Q: What is the target, and where does the binder sit?

A: It is a bacterial cysteine dioxygenase, an enzyme that oxidizes cysteine. The site is a mostly helical surface near the start of its chain. Every structure and outcome here is a prediction, with no binding measurement behind it.

Q: The target sequence is: MATDRKANLDKFIAALDKAVDIEPCDARCDMIKRILEQAFTHKLEILDDEHMRPADGTYARHLVHKDPAGRYSVVAMVWDVGQGTALHDHAGEWCVECVYRGLIRVTSFDLVGSPEDEIVQFKAEDSVLAGVAEAGALIPPFEYHVLENAVKDGPSVTVHVYGHELTQCHIFVPVDGGYKRETRELGYTA

The starting design, a 65-residue minibinder with two helices, is: MNVKKDLKKMLEVFAEIFEFWLDSTKDKDEIDEEDLEEAIEIFRENLEILVKYLERVKRRLKKKR

In silico complex, binder last:
């Protein structure tokens, strides 16, 4: 007998498999966003205990599904108390993310000029709080953000759908006069 | 751009989304007013996305003329 989580994950993946072939990126991401919103609004439990395990020092990344045709990947991220990201991109890939559990503070950044500049410029937007089933699409050139756990006494969990499997990204480290771009390899938590 | 292909895929995804609601109510003998309001809202929101897509296609077709 398959567990309810396995059956739920299969339904979730079947919906994504249909959505990822929608050709216009904005329409594709709108539909993926709807899948995430409605799945988690209706409490479709797709993650097991391993997918929800926090890491020491930094947020955890757990691979949930890698599309055999390479069209997308699904990653669960676990944010323990005080954990968050640097300002980062998604290597030019589209990304749709949604809160599975807890509360996340999201701060979007608008690129000013070129991300190839020696010192990169951004303008921060006001932060927003995202709760369970609240989703966002990150489509280049509007892909830069910071995520932070906003729960004071426990972890938050998010689900991310990326175009392809994301193995690298850039982070943008504050320096005098702006930000310095650095390449970061993305692995999965052991 | 293949509007018919994309539209077919969008409609298939809408069916999968509605299945999430159906599953969430599967153990109820009767659905209540709140359940019905959720179903209506799912349909309304999905329709808004479809209309937005079709309006974008319509604007593209006007530019070609």
């Amino acid at each position: 007998m398959a567990t309810d989580r396995k059956a739920n994950l299969d339904k979730f993946i079947a919906a994504l498999d249909k959505a990822v072939d929608i050709e216009p990126c904005d329409a594709r991401c709108d539909m993926i966003k709807r899948i995430l919103e409605q799945a988690f609004t209706h409490k479709l439990e797709i993650l097991d205990d391993e997918h929800m395990r926090p890491a020491d020092g930094t947020y955890a990344r757990h691979l949930v599904h890698k599309d055999p045709a390479g069209r997308y990947s699904v990653v669960a991220m676990v944010w323990d108390v005080g954990q968050g990201t640097a300002l980062h991109d998604h290597a030019g890939e589209w990304c749709v993310e949604c809160v599975y559990r807890g509360l996340i503070r999201v701060t979007s950044f608008d690129l000013v000029g070129s991300p190839e500049d020696e010192i990169v410029q951004f303008k921060a937007e006001d932060s927003v709080l995202a709760g369970v089933a609240e989703a966002g699409a990150l489509i280049p050139p509007f892909e830069y953000h910071v995520l932070e756990n906003a729960v004071k006494d426990g972890p938050s969990v998010t689900v991310h759908v990326y175009g392809h499997e994301l193995t690298q990204c850039h982070i943008f480290v504050p320096v005098d006069g702006g930000y310095k771009r650095e390449t970061r390899e993305l692995g999965y938590t052991a | 751009m293949n509007v018919k292909k994309d539209l077919k895929k969008m409609l298939e995804v809408f069916a999968e989304i509605f299945e999430f609601w159906l599953d969430s109510t599967k153990d109820k003998d009767e659905i209540d007013e709140e359940d019905l309001e959720e179903a209506i809202e799912i349909f309304r929101e999905n329709l808004e996305i479809l209309v937005k897509y079709l309006e974008r296609v319509k604007r593209r077709l006007k530019k070609k003329r």

Can the E16D+I17D+I49Q variant out-bind it?

A: The binder's Glu16 touches target Ala15 and pairs with Lys18, Ile17 lies against target Arg34, Ile35 and Gln38, and Ile49 also meets Arg34. No, it is predicted to tie, so the start remains the running best. Asp16 keeps the salt bridge, Asp17 forms one with Arg34 but leaves Ile35, and Gln49 only grazes the target. The new charge pair may offset lost packing.

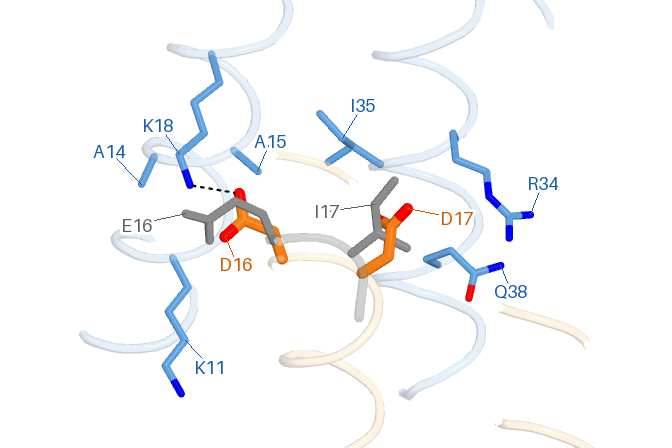
E16D and I17D near target Lys18 and Arg34, with old side chains gray, new ones orange and target residues blue. Here and below, any dashes link polar atoms that lie close in one sampled model; the text goes by what most predictions agree on, which may be fewer bonds.

Q: Does E12D+W21H+R56G make this a better binder?

A: Glu12 rests on target Lys18, Trp21 on target His42, and Arg56 pairs with target Asp26. No, predicted binding is no different, and the changes are dropped. Asp12 still reaches Lys18 and His21 adds a hydrogen bond to His42, while Gly56 loses hold of the target. Gains and losses may cancel, or all be small.

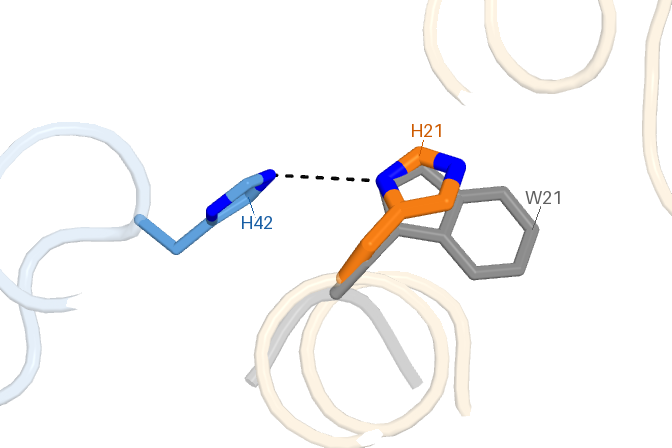
W21H beside target His42.

Q: What happens to binding with N2P?

A: Asn2, in the binder's opening loop, just brushes target Glu23. Predicted binding stays put, so Asn2 remains. Proline makes no lasting contact, and there was probably little to lose.

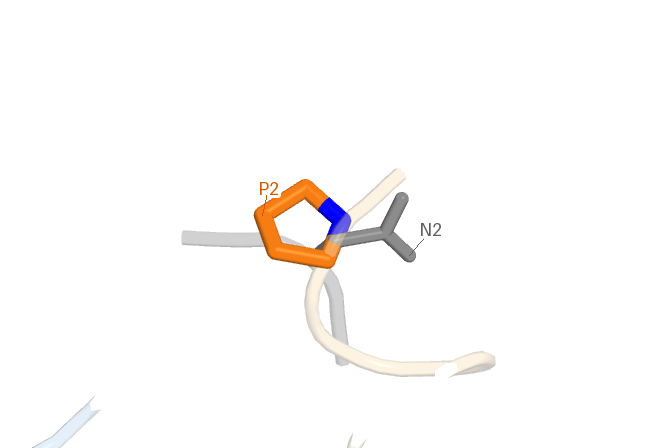
N2P, with no target residue near enough to show.

Q: Can the K9R variant out-bind the running best?

A: Lys9, on the binder's first helix, leans on target Ile22. Yes, it is predicted to, and K9R is kept. Arg9 lies along target Lys18, Asp21 and Ile22 and forms a salt bridge with Asp21, whose backbone also gains a hydrogen bond from binder Lys5. The broader packing may matter as much as the charge pair.

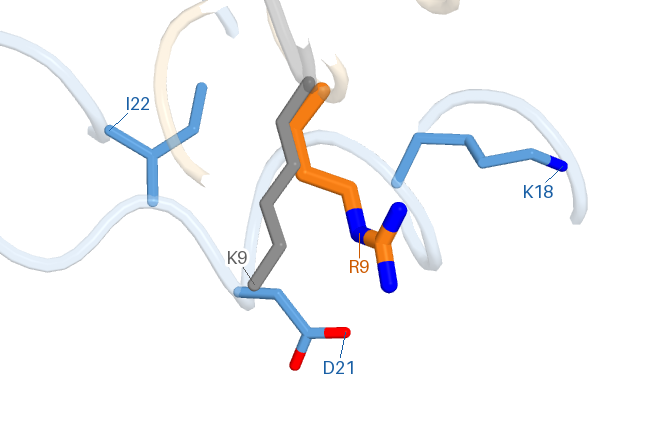
K9R among target Lys18, Asp21 and Ile22.

Q: Does E16I make it a better binder?

A: Glu16, midway along the first helix, now touches only target Ala15. Yes, in the prediction it does, and E16I is carried forward. Ile16 covers target Lys11, Ala14, Ala15 and Lys18. Two alanines and the hydrocarbon stems of two lysines plausibly suit a nonpolar side chain better than an acid. The binder's Glu12 and Glu19 also gain salt bridges to Lys18 and Lys11 respectively, although Arg9 loses its bridge to target Asp21.

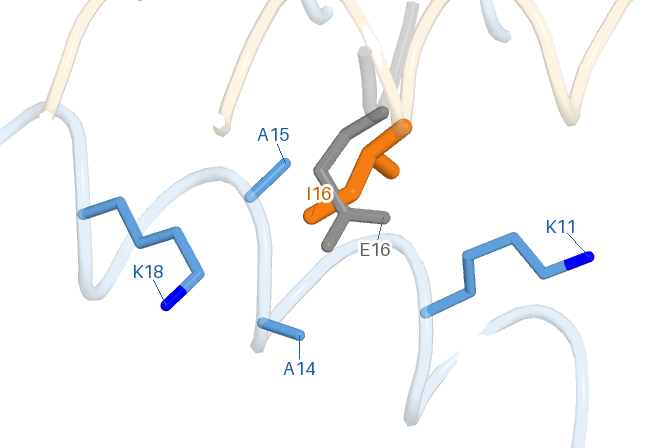
E16I against target Lys11, Ala14, Ala15 and Lys18.

Q: Suppose R9L+V13I+I49L goes in. What happens to binding?

A: Arg9 touches target Asp21 and Ile22, with a hydrogen bond to the Asp21 backbone. Val13 sits among target Lys18, Ala19, Met31 and Ile35, and Ile49, on the second helix, meets target Arg34. Predicted binding increases, making this the running best. Leu9 spans target Lys18, Asp21 and Ile22, Ile13 keeps valine's neighbors, and Leu49 adds target Asp30. Isoleucine's extra carbon may fill a largely nonpolar hollow more snugly, but this design alone cannot assign the credit.

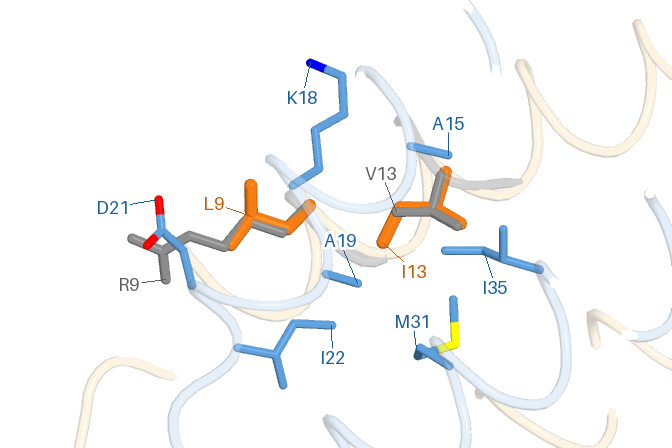
V13I and R9L near target Lys18, Ala19, Ile22, Met31 and Ile35.

Q: Can the I17V+W21H+N46D variant out-bind the running best?

A: Ile17 contacts target Arg34, Ile35 and Gln38, Trp21 rests on target His42, and Asn46 hydrogen-bonds to Arg34. No, it is predicted to tie and is set aside. Val17 no longer reaches Arg34, Asp46 forms a salt bridge with it, and His21 hydrogen-bonds to His42. These look like exchanges of similar worth.

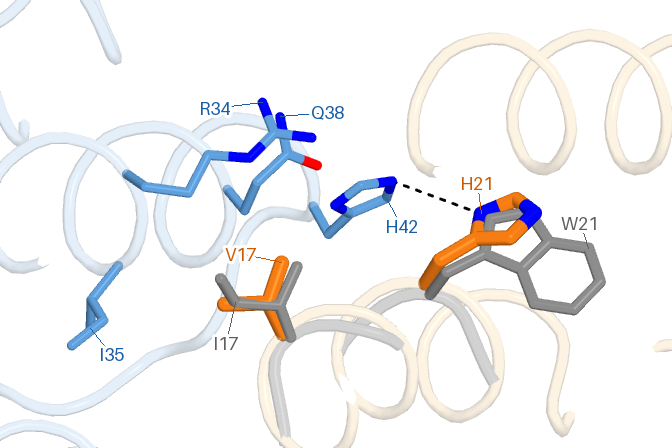
I17V and W21H with target Arg34, Ile35, Gln38 and His42.

Q: Does D6N+L9R+I17V improve the binder?

A: Asp6 touches target Ile22 and hydrogen-bonds to the Glu23 backbone. Leu9 covers target Lys18, Asp21 and Ile22, and Ile17 meets target Arg34, Ile35 and Gln38. No, computed binding is no different, and nothing is kept. Asn6 preserves aspartate's contacts, Arg9 loses Lys18, and Val17 holds only Gln38. The lost contacts apparently count for little.

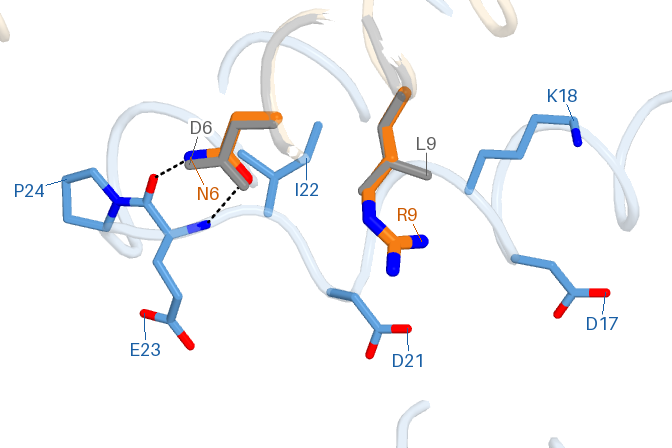
L9R and D6N near target Lys18, Asp21, Ile22 and Glu23.

Q: What happens to binding with I13F+F14R+S24E?

A: Ile13 sits among target Lys18, Ala19, Met31 and Ile35, Phe14 also rests on Met31, and Ser24 touches target His42. Predicted binding decreases sharply, so the running best stands. The binder can no longer be placed reliably, leaving no new contacts to describe. Phenylalanine may overcrowd the hollow, and arginine may put a charge against nonpolar Met31, but any of the three changes could contribute.

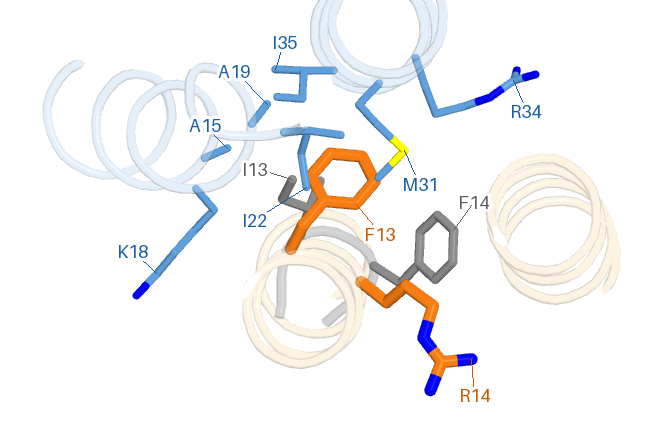
I13F and F14R with target Ala19, Ile22, Met31 and Ile35.

Q: Can D6N alone out-bind the running best?

A: Asp6 lies against target Ile22 and bonds to the Glu23 backbone. No, it ties in the prediction, and Asp6 stays. Asparagine makes the same contacts, suggesting that the negative charge is dispensable.

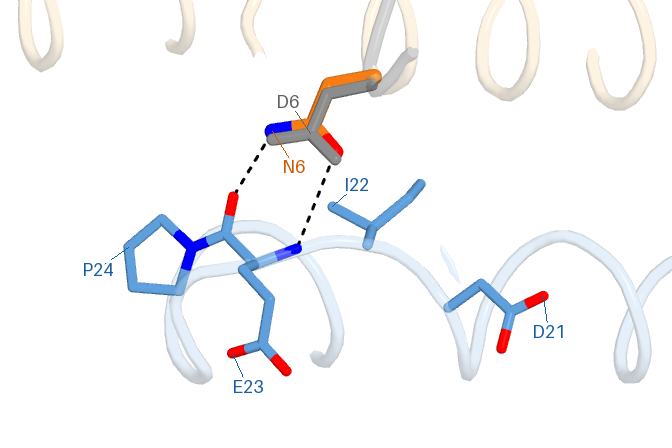
D6N beside target Ile22 and Glu23.

Q: Does R56K make it a better binder?

A: Arg56, on the second helix, forms salt bridges with target Asp26 and Asp30. No, it is predicted to be no different, and Arg56 stays. Lysine keeps only Asp26, so the second bridge probably adds little, as is common for charge pairs exposed to water.

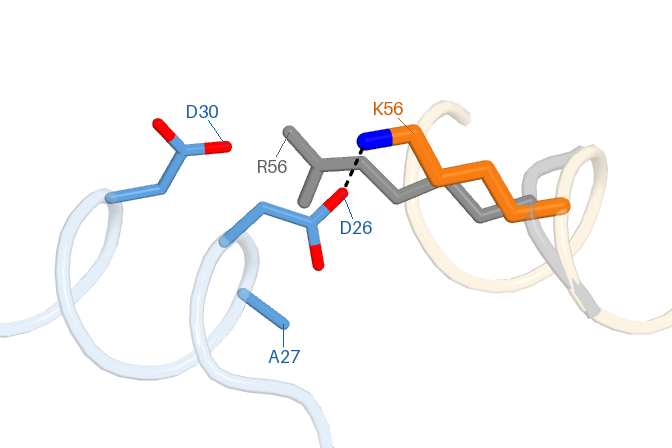
R56K near target Asp26, Ala27 and Asp30.

Q: If N46D goes in by itself, what happens to binding?

A: Asn46, also on the second helix, hydrogen-bonds to target Arg34. Computed binding stays put, and the change is dropped. Asp46 makes a salt bridge instead, while binder Ile42 slips off target His42. The cost of stripping water from an acid may cancel the added attraction.

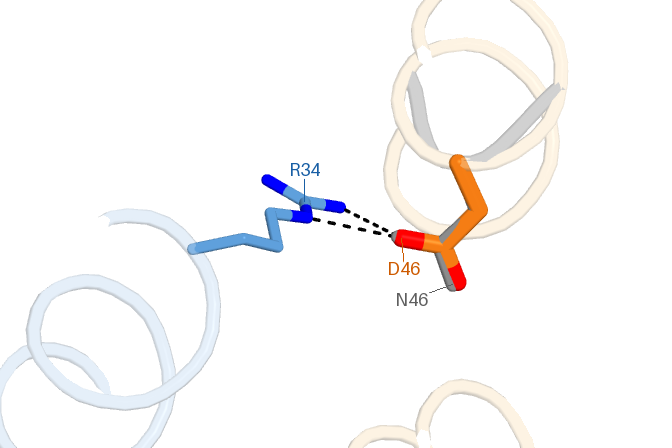
N46D facing target Arg34.

Q: Can I17V alone out-bind the running best?

A: Ile17 reaches target Arg34, Ile35 and Gln38. No, a tie is predicted, so Ile17 remains. The shorter valine gives up only Arg34, which seems a minor contact for this position.

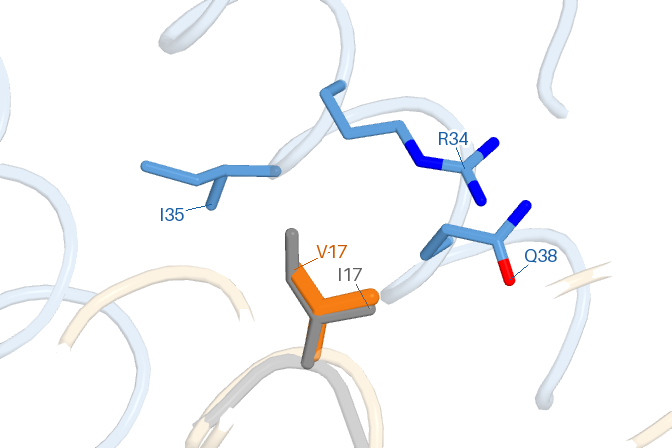
I17V against target Arg34, Ile35 and Gln38.

Q: Does W21H by itself improve the binder?

A: Trp21, late in the first helix, lies against target His42. No, modelled binding is no different, and Trp21 stays. His21 keeps that contact and adds a hydrogen bond, which may compensate for its smaller ring.

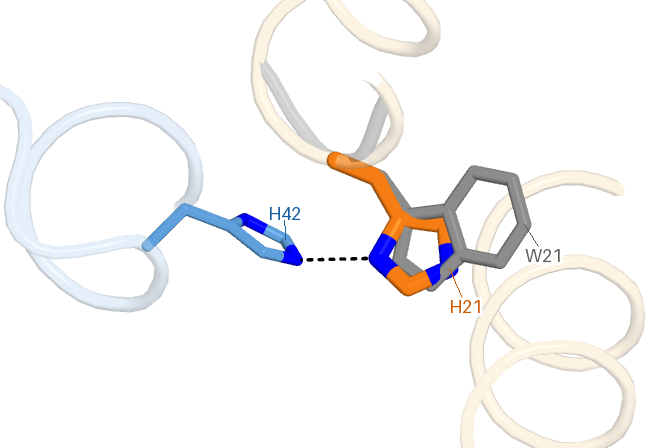
W21H next to target His42.

Q: What happens to binding with L9M+I17T+E38Q?

A: Leu9 covers target Lys18, Asp21 and Ile22, and Ile17 meets target Arg34, Ile35 and Gln38. The binder's Glu38 hydrogen-bonds to target His42. Predicted binding stays put, and the changes are not kept. Met9 retains only Lys18, Thr17 loses Arg34, and the binder's new Gln38 finds no stable partner. Contacts with target Lys11 also thin out. These losses leave the tie unexplained.

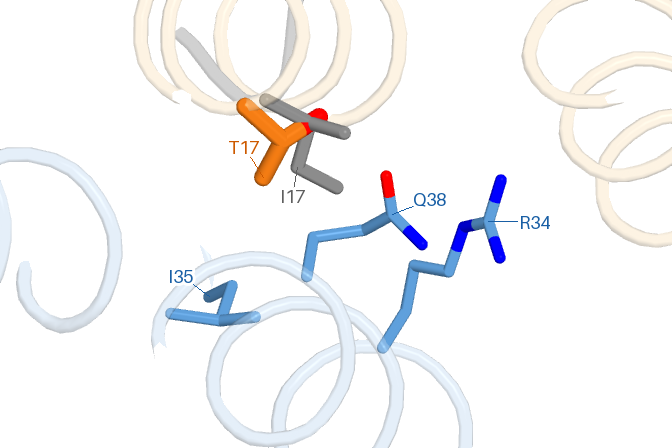
I17T with target Arg34, Ile35 and Gln38.

Q: Can L9R alone out-bind the running best?

A: Leu9 rests along target Lys18, Asp21 and Ile22. No, it is predicted to tie, and Leu9 stays. Arginine covers the same residues and adds a salt bridge to Asp21, to no clear benefit. This suggests that the gain from R9L+V13I+I49L comes from V13I, I49L or both.

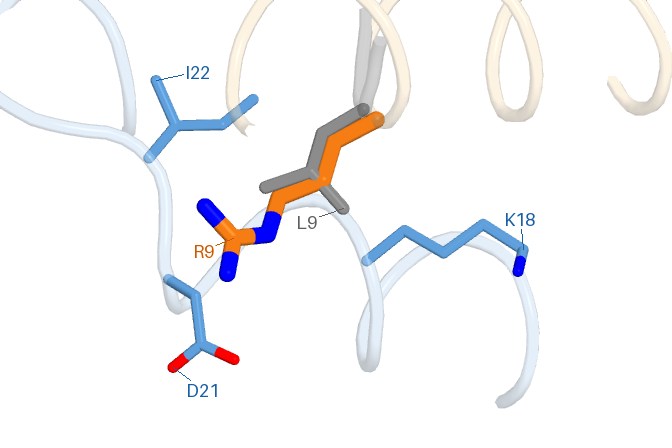
L9R among target Lys18, Asp21 and Ile22.

Q: Which design is best overall?

A: The one carrying K9L+V13I+E16I+I49L relative to the start. It is predicted to bind far better than the starting design, with a confidently modelled interface.

Its sequence is: MNVKKDLKLMLEIFAIIFEFWLDSTKDKDEIDEEDLEEAIEIFRENLELLVKYLERVKRRLKKKR

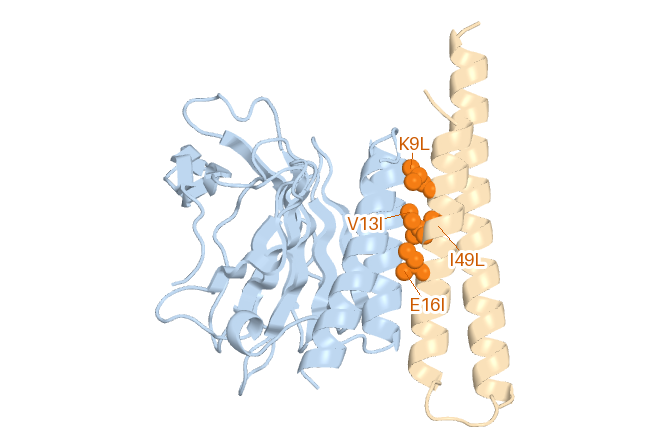
The whole final complex, with the target pale blue, the binder pale orange and side chains that differ from the start as orange spheres.

Q: What does this target want from a binder?

A: The predictions favor a nonpolar stripe along the binder's first helix. The clearest case is isoleucine in place of an acid at position 16, over target Ala14 and Ala15. Binder Ile13 fits against target Ala19, Met31 and Ile35, with binder Met10 and Phe14 also on Met31, and Phe20 reaching target Ala39 and Leu44. Met10 and Phe20 are never varied, so their importance is inferred from contacts. At binder position 9, arginine beats lysine, and leucine does as well as arginine.

Complementary charges border that stripe, with binder Glu12, Glu19 and Asp23 facing target lysines. On the second helix, Leu49 lies against target Asp30 and Arg34, Glu45 and Asn46 engage that arginine, and Lys52 and Arg56 meet target aspartates. Extra polar bonds from binder positions 21 and 46 bring no predicted gain, while 6, 17 and 56 tolerate similar side chains. What the predictions disfavor is the combination of a bulky ring at 13, a positive charge at 14 and an acid at 24, so the safer choice around target Met31 is nonpolar side chains sized to fit.